The starting design is a 70-residue minibinder that lays two helices against a Cu-Zn superoxide dismutase from Hyphomicrobiales.

Target sequence: MKRRALHIVSGCCFGIGLSASAYAADVSVDINKITPDGVGGKIGTVVISEKSGGGLQFKVDLTGVTPGEHGFHVHATGDCAAQTKDGKLQAGLAAGPHYDPTSSKSHKGPTGQGHKGDLPFLTATDKGVNVVVSAPHLTLADVSGRALMVHEGGDNYTDHPENGGGKGRIACGVVPKS

Starting binder sequence: SERERERLAREIEFLIRLLLIIQNMMLEVIDGADGLSPREREAAMEELDEIRVEVRERLEEVRAELAAAQ

Predicted starting complex, target first:
Amino acid sequence: MKRRALHIVSGCCFGIGLSASAYAADVSVDINKITPDGVGGKIGTVVISEKSGGGLQFKVDLTGVTPGEHGFHVHATGDCAAQTKDGKLQAGLAAGPHYDPTSSKSHKGPTGQGHKGDLPFLTATDKGVNVVVSAPHLTLADVSGRALMVHEGGDNYTDHPENGGGKGRIACGVVPKS
Amino acid sequence: SERERERLAREIEFLIRLLLIIQNMMLEVIDGADGLSPREREAAMEELDEIRVEVRERLEEVRAELAAAQ
Repeated sequence: MKRRALHIVSGCCFGIGLSASAYAADVSVDINKITPDGVGGKIGTVVISEKSGGGLQFKVDLTGVTPGEHGFHVHATGDCAAQTKDGKLQAGLAAGPHYDPTSSKSHKGPTGQGHKGDLPFLTATDKGVNVVVSAPHLTLADVSGRALMVHEGGDNYTDHPENGGGKGRIACGVVPKS
Repeated sequence: SERERERLAREIEFLIRLLLIIQNMMLEVIDGADGLSPREREAAMEELDEIRVEVRERLEEVRAELAAAQ
């Protein structure tokens, strides 16, 4: 099927039609507790939005997370199910490793936060996680259809992404495809 | 003792608040305020991350002490 929308010539350049086409809708991601038994109940949401200077912003609102630091990552596969590895069911293993598009395009850059695919860690209090974090080098295309993962325990930005989900995965949500 | 457990619990809460402060500082660096060059921003993040890791390690130690005291 060919839609030659370009046939409307009588006018000016519709290509300028308005940056209004640049606005993006927020993406809401339900976050569920996960265990070796599979996906459990919802504990909150992450709302993803585009920042006007580029990159993504993640508004995180979770309950029932142990106070302290928790790793927060985009995982390659949008599947929060448990899987067996080495004879043991592991929570969230279906999500695969951290998303790491080692392609030179997003990276090479000696820039910014430095670690691609890794999000800023989350800090939980006795009231849960209520924070907005940014990932200046990610786009909606990078996260679409992938998983957001919360890990047990803190994150060392210098040692990821090699840890791929080695520390226990405790919450997960699938980003809707866009 | 109970007095020791209470002291450890207060230290845990203090360390978590310190982690929140550090996180807010790191988020400000990420947002690109202040005209830092890319290299300066990367250096600031590395320094903040080193401090954060030390605070997290202390938090883990205090939690282990609290668990052993119960």

Helix 1 supplies most of the interface. Its I16, L19 and L20 rest against target P67, E69 and T123, respectively, and its Q23 hydrogen-bonds to T123 and the F121 backbone. Binder Q23 and M26 both lie against the F121 side chain, L27 covers target P120 and V133, and I30 meets target S134 and P136. Binder D31 forms a salt bridge with target K51 and a hydrogen bond with S134.

On helix 2, R52 pairs with target E69 and leans on F121, R56 lies against target E69 and G154, and R63 hydrogen-bonds to the target's P67 backbone.

All structures and changes in binding described here are computed predictions, not measurements. Each round edits the best design so far, called the parent.

## Round 1: A33D and D49N

In the A33D/D49N variant, the binder's predicted hold on the target is essentially unchanged. Position 33, in the binder's loop, has no stable target contact as either alanine or aspartate. On helix 2, D49 also has none, whereas N49 hydrogen-bonds to the backbone of target N156. Binder I30 additionally reaches target P110 and T111. These added contacts bring no clear benefit, and the starting design remains the parent.

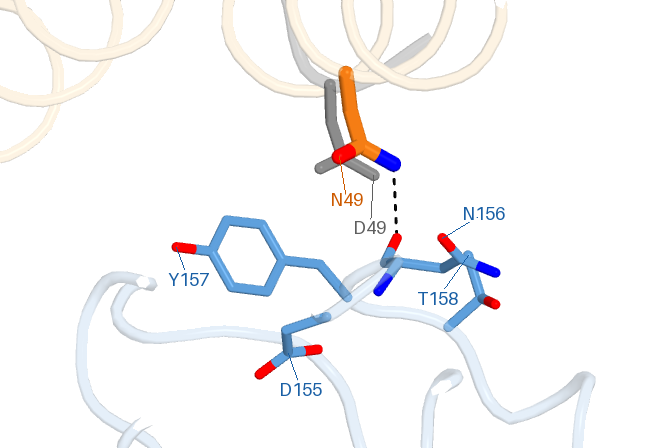
D49N near target D155, N156, Y157 and T158, with the old side chain in gray, the new one in orange and target residues in blue. In every panel, a dashed line is a polar contact in that particular model; the description keeps to bonds found in a majority of the models.

## Round 2: L19R and E42D

For the L19R/E42D variant, the predicted affinity declines. The variant cannot be placed reliably on the target, so its contacts are unknown. In the parent, L19 on helix 1 rests against target E69, while E42 on helix 2 makes no lasting contact. L19R is therefore the likelier cause, though it is not tested alone. Arginine might seem a good match for E69, but binder R52 already pairs with that carboxylate, and another long cation may crowd the site. Both edits are dropped.

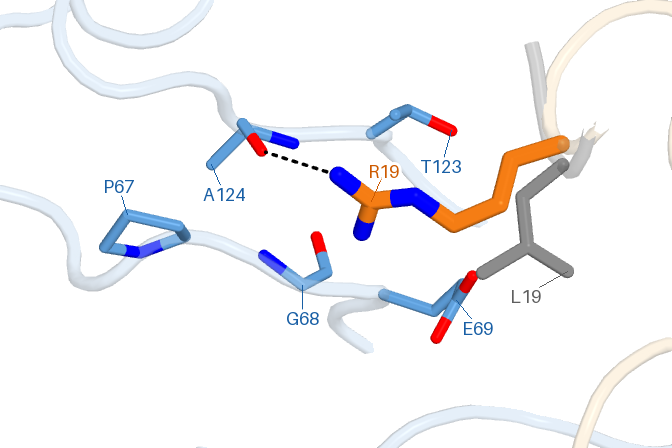
L19R beside target P67, G68, E69, T123 and A124.

## Round 3: D31N and R52N

Together, D31N and R52N render the binder much less potent at binding the target in the prediction. No dependable bound structure emerges. Each edit removes a charge used in a salt bridge, that of binder D31 with target K51 and that of binder R52 with target E69. The short asparagine at 52 probably also gives up contact with target F121. Either loss could matter, and neither edit is kept.

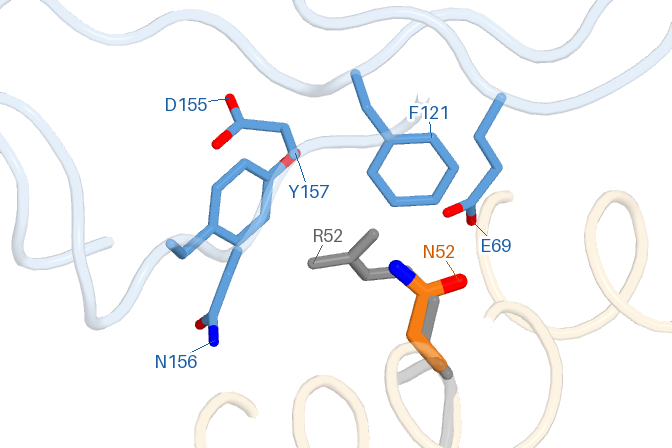
R52N, with the variant laid onto the parent's pose, near target E69, F121 and D155 to Y157.

## Round 4: L19H

In the L19H variant, the binder's modelled hold on the target is stronger. Leucine at this helix 1 position only rests against target E69. Histidine hydrogen-bonds to target E69 and T123 and lies against both, as well as F121. A compact ring that can donate and accept hydrogen bonds plausibly suits this partly polar patch. The L19H variant becomes the parent.

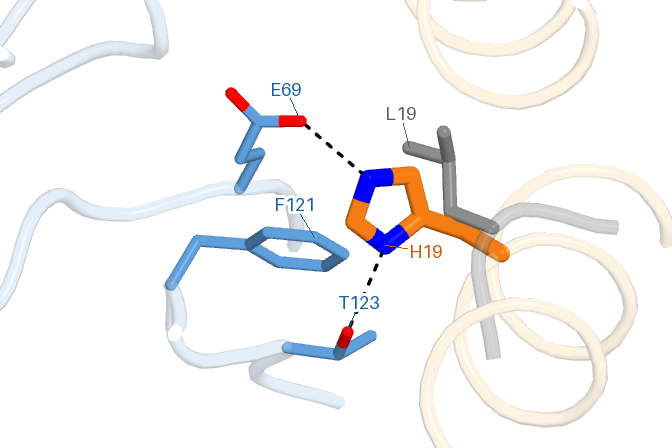
L19H among target E69, F121 and T123.

## Round 5: E28Q and D49N

For the E28Q/D49N variant, the computed affinity holds about steady. Position 28 on helix 1 has no persistent target contact before or after. N49 only grazes target N156 and Y157, without the hydrogen bond seen in round 1, and binder I30 gains contact with target T111. Such light touches apparently add little, and the parent is retained.

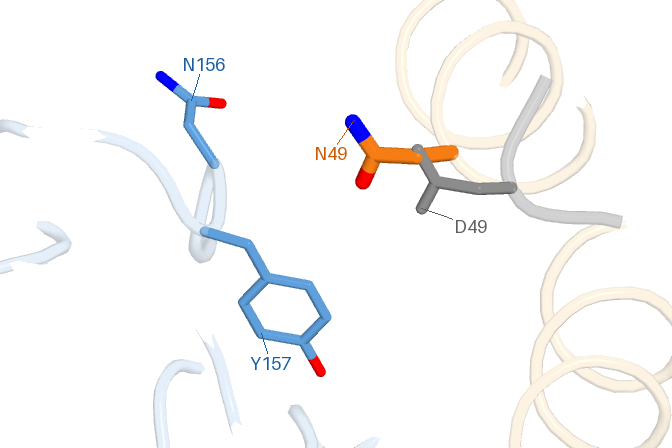
D49N next to target N156 and Y157.

## Round 6: D31N and R52K

The pair D31N and R52K is predicted to render the binder far less potent at binding the target. The model finds no trustworthy placement. Lysine preserves the positive charge that binder R52 offers to target E69, whereas asparagine at 31 cannot form a salt bridge with target K51. D31N is also shared with round 3, which casts suspicion on it without isolating it. The edits are discarded.

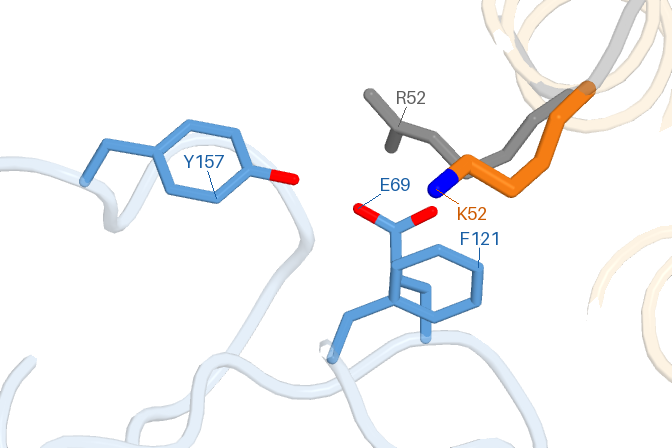
R52K, with the variant laid onto the parent's pose, beside target E69, F121 and Y157.

## Round 7: E28Q

In the E28Q variant, the binder's expected hold on the target is practically the same. Neither glutamate nor glutamine engages the target from this helix 1 position. Although it neighbors the binder's interface residue L27, its charge appears dispensable. The parent stays as it is.

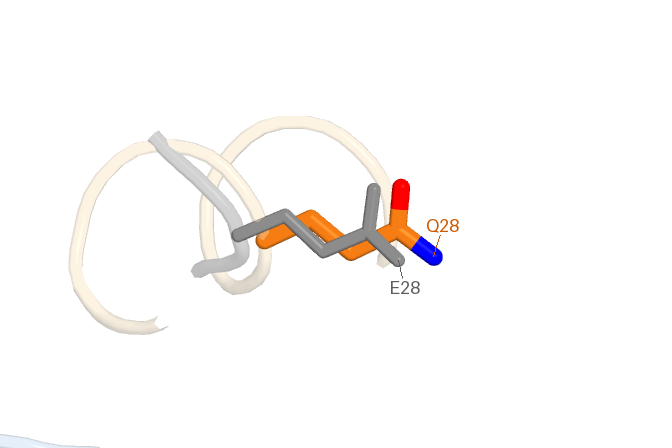
E28Q, with no target residue close enough to be drawn.

## Round 8: D49N and R52K

For the D49N/R52K variant, the predicted affinity improves. K52 keeps the arginine's salt bridge with target E69 and its contact with F121, and adds a hydrogen bond to the target's D155 backbone. N49, unlike the aspartate, hydrogen-bonds to the target's N156 backbone and lies against Y157. On helix 1, M26 gains contact with target Y157 and I30 with P110 and T111, while Q23 loses its hydrogen bond to the F121 backbone.

The smaller lysine and the neutral amide may together let helix 2 settle against the target loop from D155 to Y157. Variants with D49N made little difference in rounds 1 and 5, suggesting that R52K contributes, either by itself or jointly with N49. Lysine's acceptance here also points further to D31N as the problem in round 6. Both edits pass into the new parent.

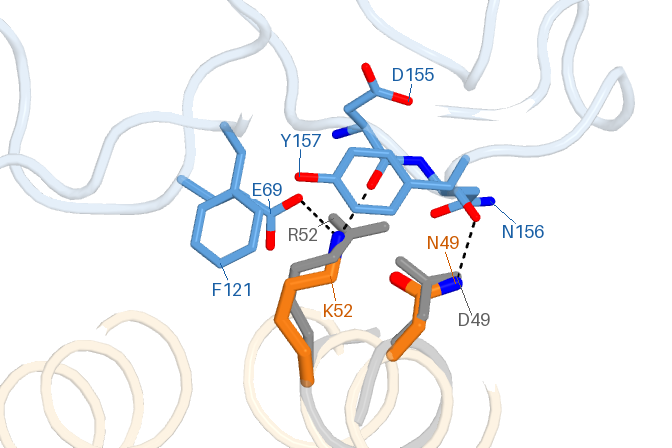
R52K and D49N, with the old binder laid onto the new pose, near target E69, F121 and D155 to Y157.

## Round 9: H19K

H19K renders the binder far less potent in its predicted binding to the target. The parent's histidine hydrogen-bonds to target E69 and T123 and touches F121, but the lysine variant yields no reliable complex. Together with round 2, this suggests that position 19 tolerates a long, positively charged side chain poorly, perhaps because it competes with binder residue 52 around target E69. The edit is not kept.

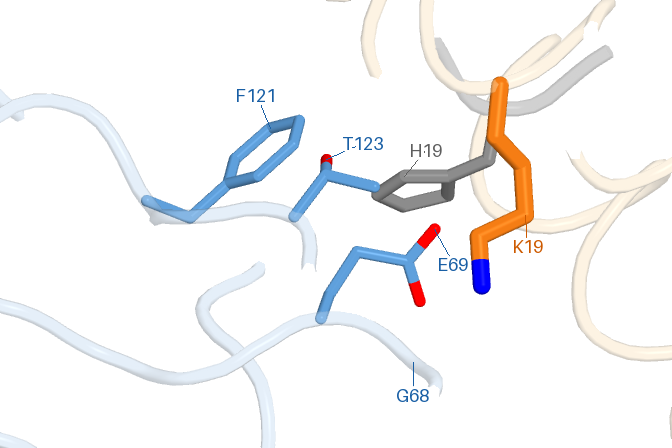
H19K near target G68, E69, F121 and T123.

## Round 10: Q23N and D31S

In the Q23N/D31S variant, the binder's computed hold on the target is much weaker. Its position on the target is uncertain. In the parent, Q23 lies against target F121 and hydrogen-bonds to both the backbone and side chain of T123. Asparagine, one methylene shorter, may not reach these partners. Serine at 31 lacks the charge to pair with target K51. The two effects cannot be separated, and the parent stands.

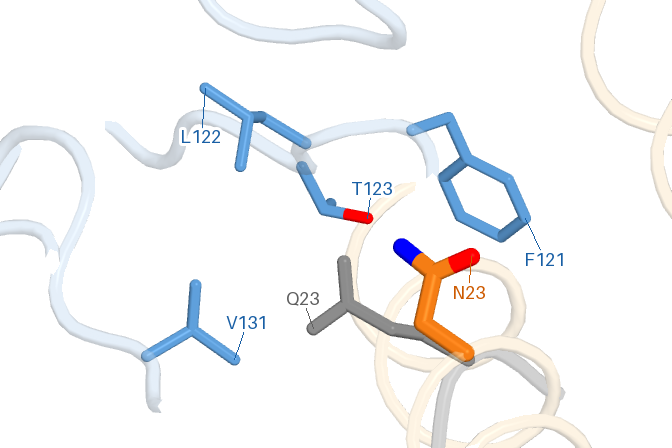
Q23N, with the variant laid onto the parent's pose, near target F121, L122, T123 and V131.

## Round 11: H19L

For the H19L variant, the modelled affinity improves. The edit restores the starting residue, giving up histidine's hydrogen bonds to target E69 and T123 and its contact with F121. Leucine now rests against target G68, and binder K52 gains contact with target Y157.

This reverses the preference seen in round 4, and the contacts do not fully explain why. The binder has since acquired N49 and K52, so one possibility is that leucine lets K52 sit better between target E69 and Y157. The preferred residue at 19 appears to depend on its neighbors. This variant becomes the parent.

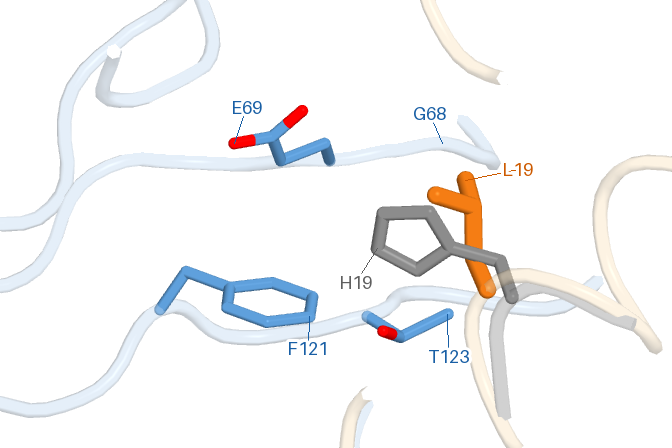
H19L beside target G68, E69, F121 and T123.

## Round 12: E46R

E46R is predicted to render the binder neither appreciably more nor less potent at binding the target. The edit reverses a charge on helix 2, but neither side chain finds a lasting partner on the target, which probably accounts for the indifference. E46 is retained.

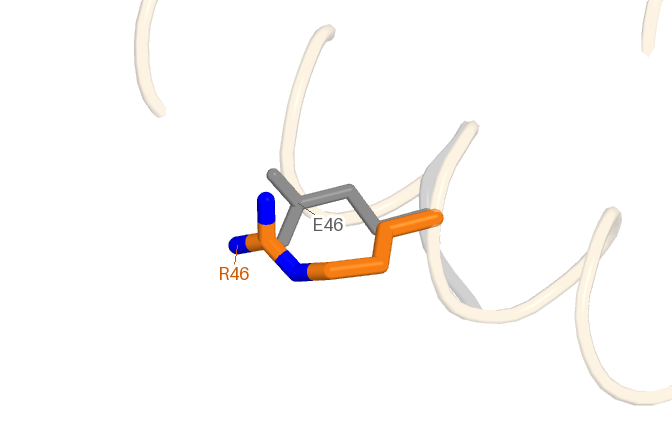
E46R, with no target residue near enough to show.

## Round 13: V53I

In the V53I variant, the binder's predicted hold on the target stays about the same. Valine on helix 2 just brushes target N156, and isoleucine's extra carbon makes fuller contact with it. A little more hydrocarbon against a polar loop residue seems to offer little, and the edit is not adopted.

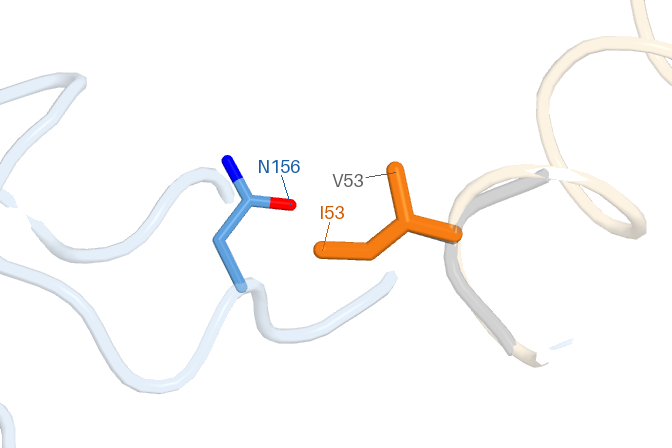
V53I next to target N156.

## Round 14: E47M and I51T

For the E47M/I51T variant, the expected affinity is largely unaltered. One edit makes helix 2 more hydrophobic and the other makes it more polar, but neither position has a stable target contact before or after. The parent carries on without them.

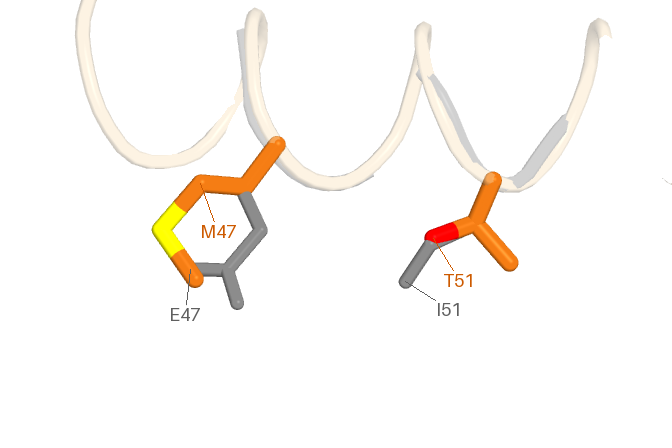
E47M and I51T, with no target residue close enough to be drawn.

## Round 15: E54K

E54K leaves the binder's computed potency toward the target about where it was. Position 54 on helix 2 does not engage the target with either charge. Elsewhere, binder L19 regains contact with target E69, and binder E60 forms a salt bridge with target K167. That ion pair may be too peripheral to matter, and the edit is not carried forward.

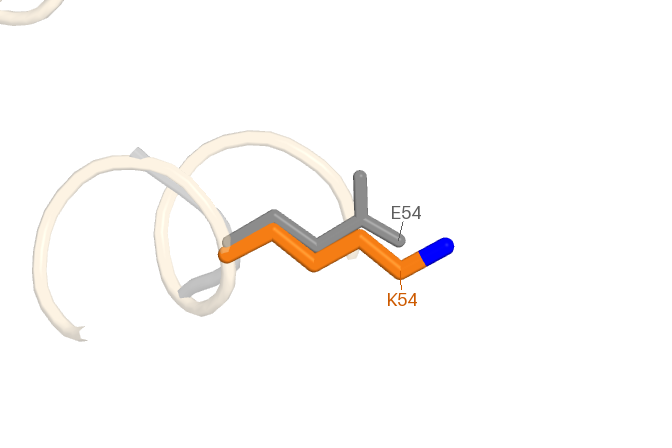
E54K, with no target residue in drawing range.

## Round 16: R5K

In the R5K variant, the binder's modelled hold on the target is effectively unchanged. The edit conserves a positive charge near the start of helix 1, where neither residue makes a sustained target contact. The parent keeps R5.

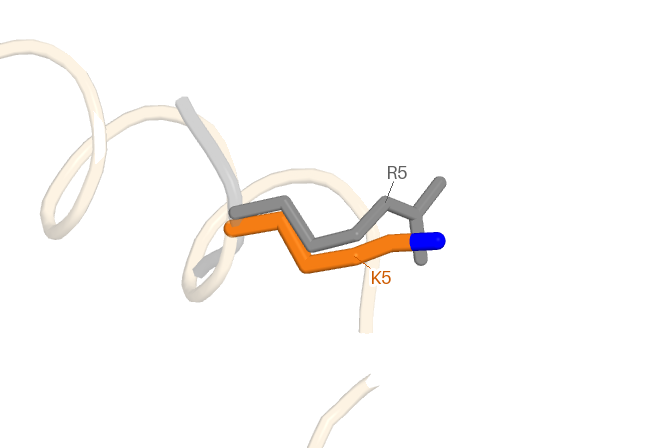
R5K, with no target residue near enough to show.

## Round 17: R17E

For the R17E variant, the predicted affinity holds roughly steady. Position 17 follows the interface residue I16 on helix 1, yet neither arginine nor glutamate has a regular partner on the target. Even a charge reversal appears to be tolerated here, and the parent is unchanged.

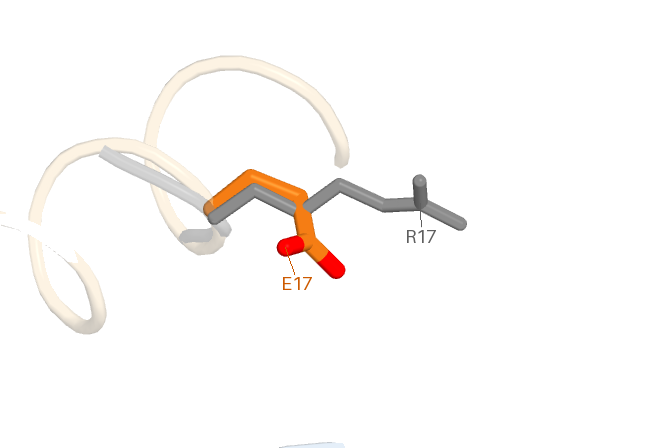
R17E, with no target residue close enough to be drawn.

## Round 18: L27N and N49S

Combined, L27N and N49S are predicted to render the binder less potent at binding the target. L27 covers the nonpolar target residues P120 and V133, and asparagine trades that contact for a hydrogen bond to the V132 backbone. S49 loses the asparagine's hydrogen bond to target N156 and only skims N156 and Y157. Binder Q23 recovers its bond to the target's F121 backbone and touches V131. The new interactions seemingly fail to repay the lost hydrophobic cover and loop contact, although each edit's share is unknown. Neither is kept.

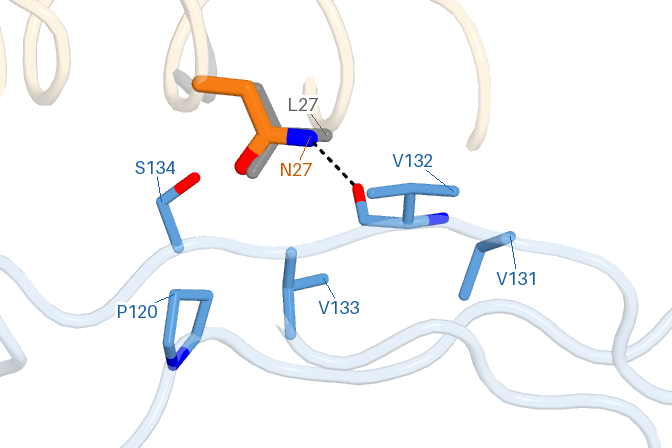
L27N near target P120 and V131 to S134.

## The final design

The best design overall is the round 11 variant, which has a confidently modelled interface and is predicted to bind far better than the starting design.

Final binder sequence: SERERERLAREIEFLIRLLLIIQNMMLEVIDGADGLSPREREAAMEELNEIKVEVRERLEEVRAELAAAQ

It differs from the start only by D49N and R52K, since position 19 has returned to leucine.

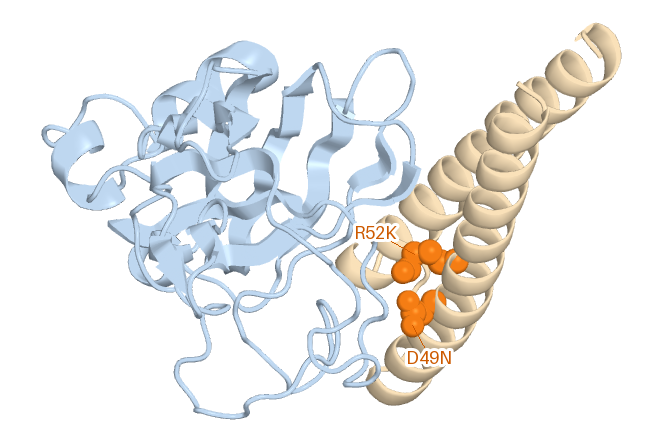
The whole final complex, with the target in pale blue, the binder in pale orange and the side chains that differ from the start as orange spheres.

## What the target asks of a binder

The predictions favor a mostly hydrophobic face on helix 1. In the final model, binder I16 and L20 cover target P67, T123 and T125, M26 meets F121 and Y157, L27 covers P120 and V133, and I30 fits among P110, T111, P120, S134 and P136. Of these binder positions, only 27 is varied. Polar anchors accompany this face: a glutamine at 23 to reach target T123, and an aspartate at 31 for target K51 and S134. Every variant lacking D31 has much weaker predicted binding, though each carries a second edit.

On helix 2, the predictions favor asparagine at 49 together with lysine at 52, engaging the target's D155 to Y157 loop while keeping the salt bridge to E69. Binder R56 also pairs with target E69 and hydrogen-bonds to N156, R63 bonds to the target's P67 backbone, and M45 touches target P110. Position 19 does best with leucine alongside N49 and K52, and with histidine alongside D49 and R52.

The predictions argue against a long cation at 19, against removing the charge at 31 and, less conclusively, against shortening Q23 or N49 or making L27 polar. Edits at positions without target contacts, including charge reversals, offer no clear predicted gain.